# Side-chain swaps in a nanobody designed against a DUF4258 protein

The target was a bacterial DUF4258 domain-containing protein.

Target sequence: MKSGMSREQVRSILRNPDLSTVAVLPKSPFFGPQESLVHFLKPGTSFEEWQYTDGGTIYLVWFCGAKEEPRESWRVVTKFSYPKGVVF

Starting nanobody, numbered sequentially along the chain: QVQLQESGGGLVQAGGSLRLSCKASGITVSELWMTWYRQAPGKERELVALISLFGRTATVDSVKGRFTISRDNVQNTVYLEMNNLKPEDTAVYYCNAQDVRRDKEYWGQGTQVTVSS

A model of the two together, with the target as the first chain:
Amino acid sequence: MKSGMSREQVRSILRNPDLSTVAVLPKSPFFGPQESLVHFLKPGTSFEEWQYTDGGTIYLVWFCGAKEEPRESWRVVTKFSYPKGVVF
Amino acid sequence: QVQLQESGGGLVQAGGSLRLSCKASGITVSELWMTWYRQAPGKERELVALISLFGRTATVDSVKGRFTISRDNVQNTVYLEMNNLKPEDTAVYYCNAQDVRRDKEYWGQGTQVTVSS
């Protein structure tokens, strides 16, 4: 699973996400997996997060696109994983 | 080539202290999520502590108040300070790093910590 993949490509490799949310990247600093997005996105940018749980690990995949682009056309920015049970 | 090298493990009596080091090469630790895990014989690998990109930390309840994770950007090293060690802390301790820019995850080879009663 790579940067630039479509939503359909991610589903075919993995599965439907266990959770899907849309959020806005907050201004730094903050605490959470979304810290990883500051390398790619400016504060105030909208993104979609897909979450998967597999064993003791939480996997996150983030999608973003241009401001006026329909969300269904957004592409993978990056991914991240962390142990289940971490509280941010 | 990115490498993580743990050190600082050993045999210590209960109540004692150790400091583990995870030295990174080929990448800058300030750009990584760094996590310490541990694995005791016959058990699954479990989270111990993490330090985020912005330097925020979390620890599991079983070690809260006893273990502290920190980062030294000059030495390019992450530490796990372990105080008031107990026999149940006996395990191999591994450092883990996630490099979101390279889309890579790295593991060290581990360092043994043995706490005798």

All structures and binding outcomes here were predicted by computer, and none was measured experimentally.

## Trial 1: F54N and R56W

Two swaps were made in the binder's CDR2. Phe54 had packed against target Ser28, Pro29, Phe30, Glu35 and Val38, with a backbone hydrogen bond to Glu35, while Arg56 had rested on target Phe31. The pair ranked lower than the starting design, which remained the current lead. The complex could not be modelled confidently, and neither swap could be blamed alone.

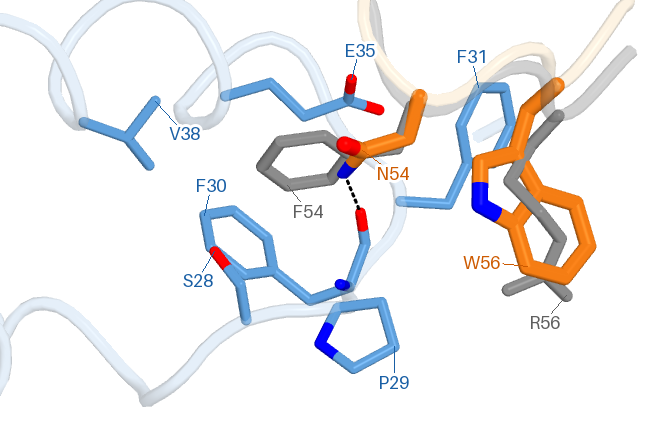
F54N and R56W near target Phe30, Phe31 and Glu35, with old side chains gray, new ones orange and target residues blue. In every panel, a dashed line is a polar contact in that particular model; a bond that most other predictions lack is treated as absent in the text.

## Trial 2: S52N

Binder Ser52, in CDR2, had touched target Phe31 and hydrogen-bonded to target Glu35. Swapping it for asparagine was predicted to be severely damaging. No reliable pose emerged, but asparagine, though also a hydrogen-bond donor, may have been too large for the site.

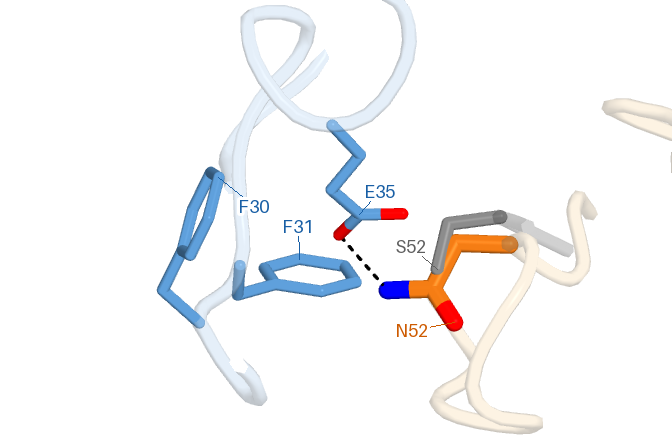
S52N beside target Phe30, Phe31 and Glu35.

## Trial 3: F54W

This swap enlarged the binder ring that lay against the target's Ser28 to Phe30 loop and neighboring helix. The variant underperformed the current lead in silico. Its placement was uncertain, so a poor fit of the broader indole was only a possible explanation.

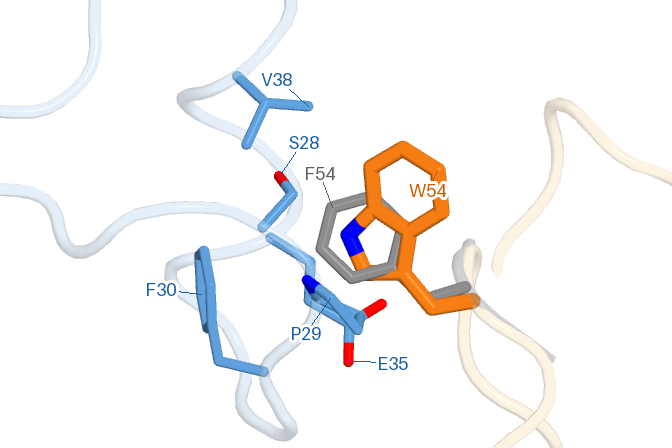
F54W near target Ser28, Pro29, Phe30, Glu35 and Val38.

## Trial 4: S52I

Isoleucine replaced binder Ser52, a hydrogen-bond partner of target Glu35. The swap was expected to hurt greatly. No dependable binding geometry was found; plausibly, the branched hydrocarbon crowded the carboxylate while offering it no hydrogen bond.

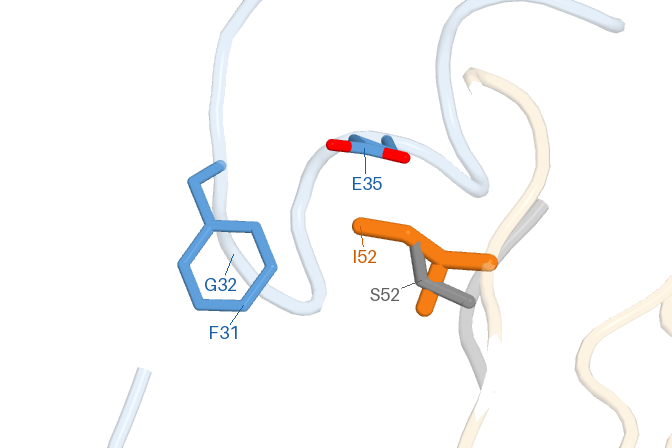
S52I beside target Phe31, Gly32 and Glu35.

## Trial 5: S52H

Binder Ser52, next to target Phe31 and Glu35, became histidine. This design ranked far below the current lead. Its contacts could not be assigned with confidence, although a rigid imidazole seemed unlikely to reproduce serine's short reach.

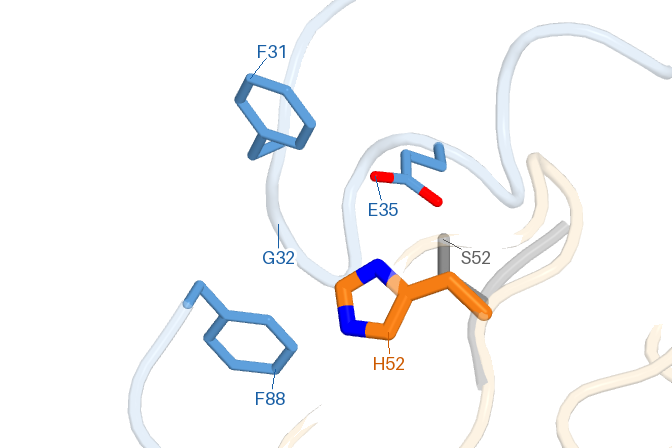
S52H with target Phe31, Gly32, Glu35 and Phe88.

## Trial 6: R56G

Glycine replaced binder Arg56, removing the side chain that had leaned on target Phe31. The swap was predicted to strengthen binding and entered the current lead. Gly56 only grazed that ring, so its contacts did not explain the gain. Glycine's backbone freedom may have eased the CDR2 turn.

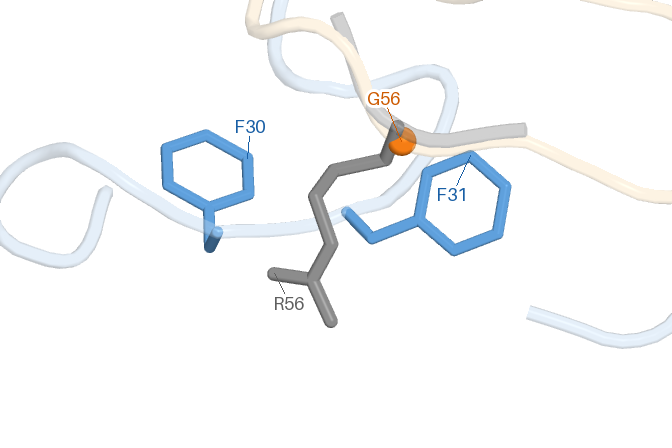
R56G near target Phe30 and Phe31.

## Trial 7: S52L

In the binder now carrying Gly56, leucine replaced Ser52, which still contacted target Phe31 and Glu35. Predicted binding weakened sharply. Leu52 touched target Phe31, Gly32, Glu35 and Phe88, but the hydrogen bond was gone. Binder Trp33, Tyr37 and Leu50 also lost their packing against target Gly32, Pro83 and Val86, respectively, suggesting that the extra bulk had displaced the wider interface.

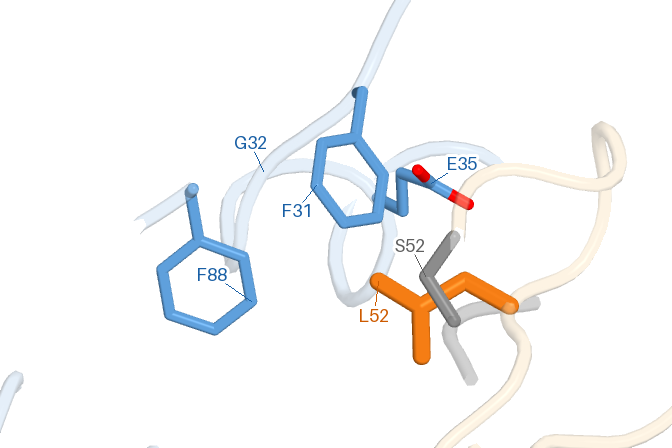
S52L among target Phe31, Gly32, Glu35 and Phe88.

## Trial 8: L53R

Binder Leu53, in CDR2, had lain against target Glu35 and made a backbone hydrogen bond to it. An arginine here ranked far lower than the current lead. It kept the bond but packed against target His39 instead. A nearby acid thus did not guarantee a salt bridge, and the modest contact change left the size of the penalty unexplained.

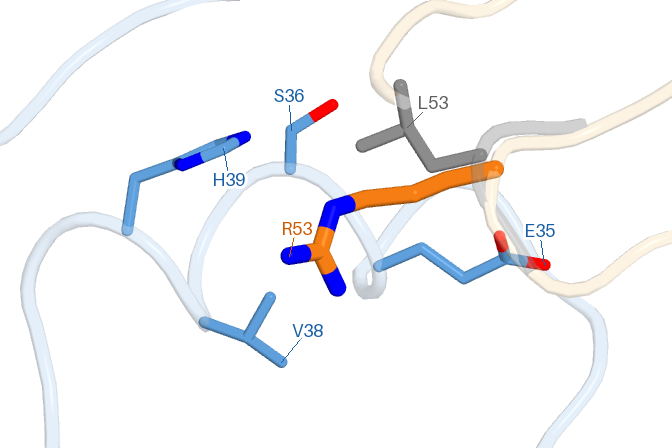
L53R alongside target Glu35, Ser36, Val38 and His39.

## Trial 9: S52Y

Tyrosine took the place of binder Ser52, whose hydroxyl had bonded to target Glu35. In silico, the variant underperformed by a wide margin. It yielded no trustworthy pose. Tyrosine retained a hydroxyl, but probably held it much too far from the backbone.

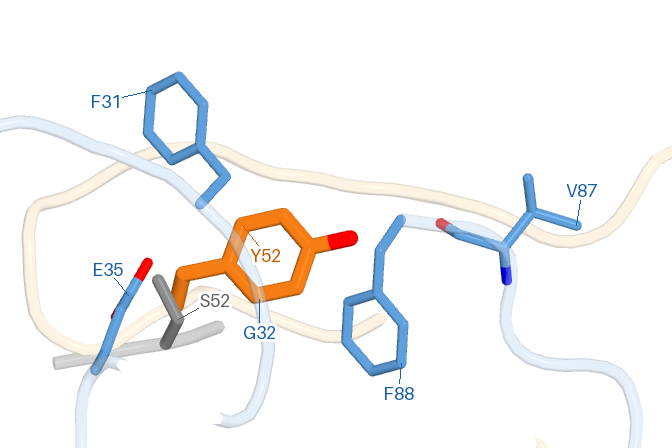
S52Y near target Phe31, Glu35, Val87 and Phe88.

## Trial 10: A58I

Binder Ala58, in CDR2, had only brushed target Phe31, Val86 and Val87 in the current lead. Isoleucine was predicted to be advantageous and was carried forward. It packed against target Phe31 and Phe88, probably filling hydrophobic space beyond a methyl group's reach. Binder Trp33 gained a hydrogen bond to target Ser36, and binder Val100 a backbone bond to target Thr78, although binder Leu50 lost its packing against target Phe31 and Val86.

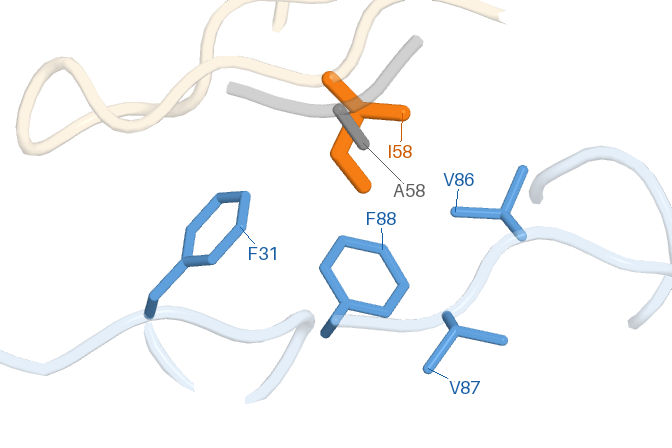
A58I with target Phe31, Val86, Val87 and Phe88.

## Trial 11: G56T

Threonine replaced binder Gly56, which had scarcely reached target Phe31. The swap was expected to hurt and was dropped. Thr56 packed against that ring, and contacts appeared elsewhere with target His39 and Val86. However, binder Trp33 lost its contact with target Glu35 and its bond to target Ser36, and binder Ile58 lost target Phe88. Restoring a side chain may have shifted the loop at the expense of more useful interactions.

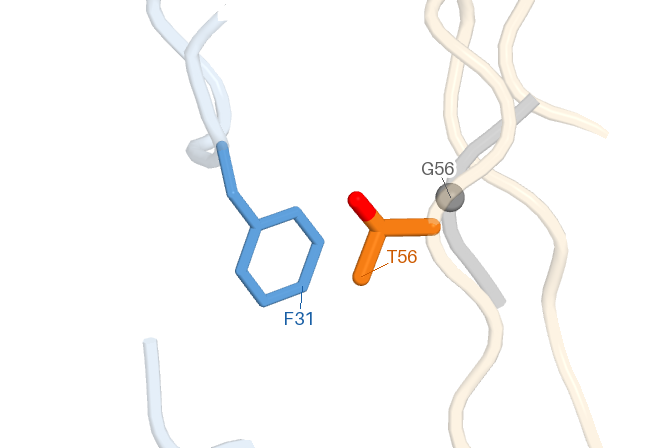
G56T beside target Phe31.

## Trial 12: Q98K

Binder Gln98, in CDR3, had rested on target Phe80 and hydrogen-bonded to the backbone of target Ser81. Lysine was predicted to be tolerated, ranking about level, and the current lead kept glutamine. Lys98 preserved both interactions and added another bond to target Ser81. Losing the bonds from binder Trp33 and Val100 to target Ser36 and Thr78 may have offset that addition.

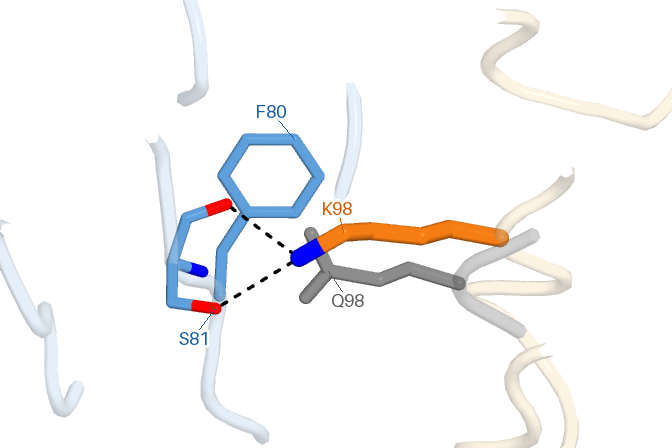
Q98K next to target Phe80 and Ser81.

## Trial 13: L50Y and R101N

Tyrosine replaced binder Leu50 in CDR2, then in faint contact with target Val86, and asparagine replaced binder Arg101 in CDR3, which lay against target His39. Together they were predicted to weaken binding greatly. Without a reliable pose or separate swaps, crowding by tyrosine could not be distinguished from the loss of arginine's contact.

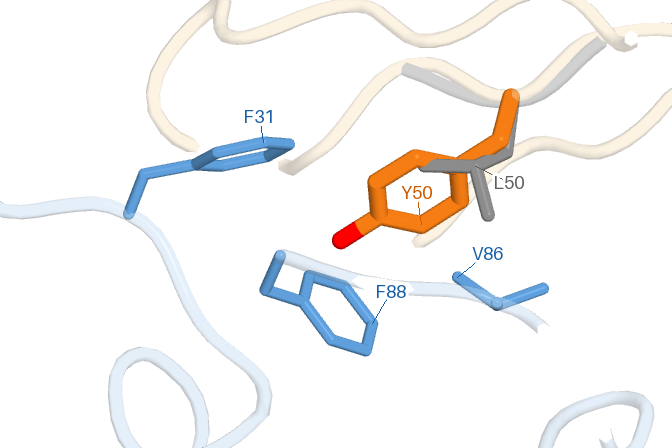
L50Y laid onto the earlier design's pose, near target Phe31, Val86 and Phe88.

## Trial 14: L32V

Binder Leu32, in CDR1, had made no consistent contact with the target. The valine variant outperformed the current lead in silico and replaced it. Val32 likewise lacked a steady partner, but binder Ile58 gained packing against target Val86. The benefit was presumably indirect, perhaps arising from how the loops settled.

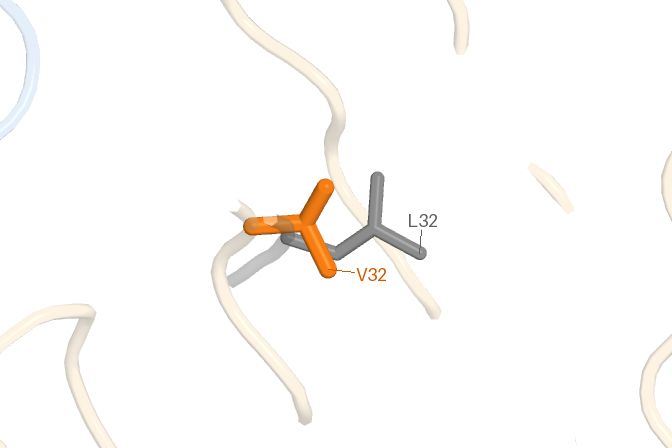
L32V, with no target residue close enough to be drawn.

## Trial 15: F54T and D103W

Threonine replaced binder Phe54, which had covered target Ser28 to Phe30, Glu35 and Val38. In CDR3, tryptophan replaced binder Asp103, the salt-bridge partner of target Lys79. The pair ranked higher, and both swaps joined the current lead.

Thr54 gave up most of the ring's packing but kept its contact and backbone bond with target Glu35, adding another hydrogen bond to it, while binder Leu53 lost hold of that glutamate. Trp103 spread across target Met1, Lys2, Ser3, Val76, Thr78 and Lys79. Broad packing may have outweighed the salt bridge, and the new hydroxyl may have suited the acid, but neither swap was tested alone.

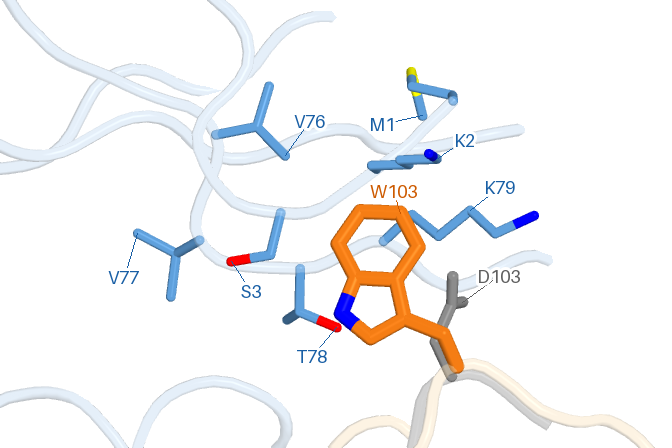
D103W among target Met1, Lys2, Ser3, Val76, Thr78 and Lys79.

## Trial 16: L50P

Binder Leu50, by now packed against target Phe88, became proline. This swap was predicted to be damaging and was not kept. Pro50 had no lasting target contact, and binder Ile58 lost target Val86, although binder Trp33 reached target Phe31 and binder Arg101 hydrogen-bonded to target His39. Proline probably left a hydrophobic gap and may have strained the backbone.

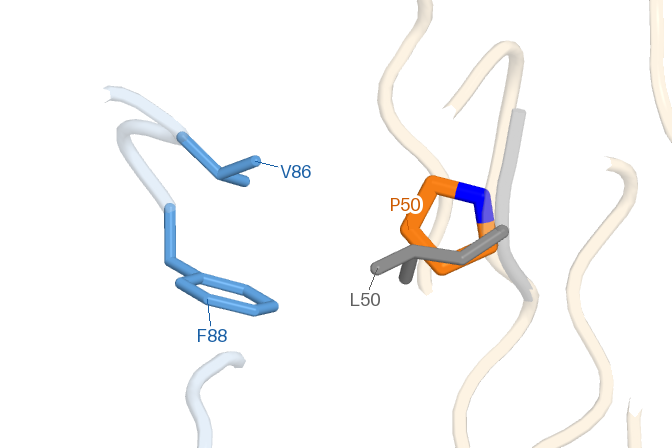
L50P near target Val86 and Phe88.

## What the target wants from a binder

The best design came from trial 15 and carried L32V, F54T, R56G, A58I and D103W. It ranked far above the start, with a confidently predicted interface.

Final sequence: QVQLQESGGGLVQAGGSLRLSCKASGITVSEVWMTWYRQAPGKERELVALISLTGGTITVDSVKGRFTISRDNVQNTVYLEMNNLKPEDTAVYYCNAQDVRRWKEYWGQGTQVTVSS

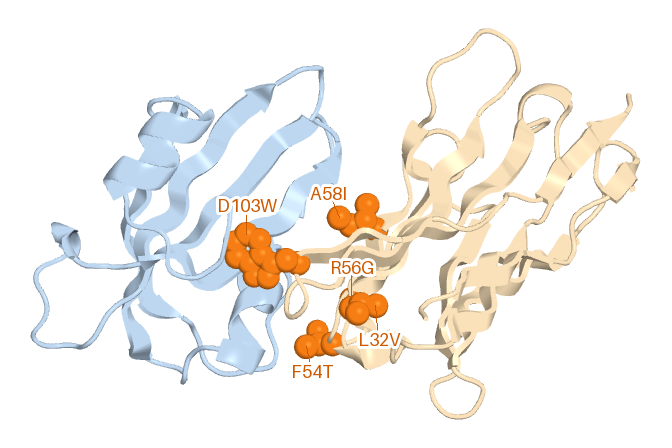
The final complex, with the target pale blue, the binder pale orange and side chains that differ from the start as orange spheres.

The predictions favored small hydrogen-bond donors facing target Glu35. Binder Ser52 was the clearest case, since every larger replacement tried ranked far lower. The hydrophobic patch of target Phe31, Val86 and Phe88 favored aliphatic partners, binder Ile58 and Leu50. Binder Gly56 and Val32 appeared to help through loop shape, while Thr54 and the broad aromatic Trp103 were supported only as a pair.

The remaining modelled interface rested on binder Trp33 against target Pro33, Phe80 and Phe88, framework Tyr37 and Leu47 against target Pro83, and binder Gln98, Val100 and Arg101 along the target's Thr78 to Ser81 strand and nearby helix.

Besides bulk at binder position 52, the predictions disfavored arginine at 53, tryptophan at 54, threonine in place of Gly56 and proline at 50. Added local contact did not reliably raise a design's rank, so each swap was best judged across the whole interface.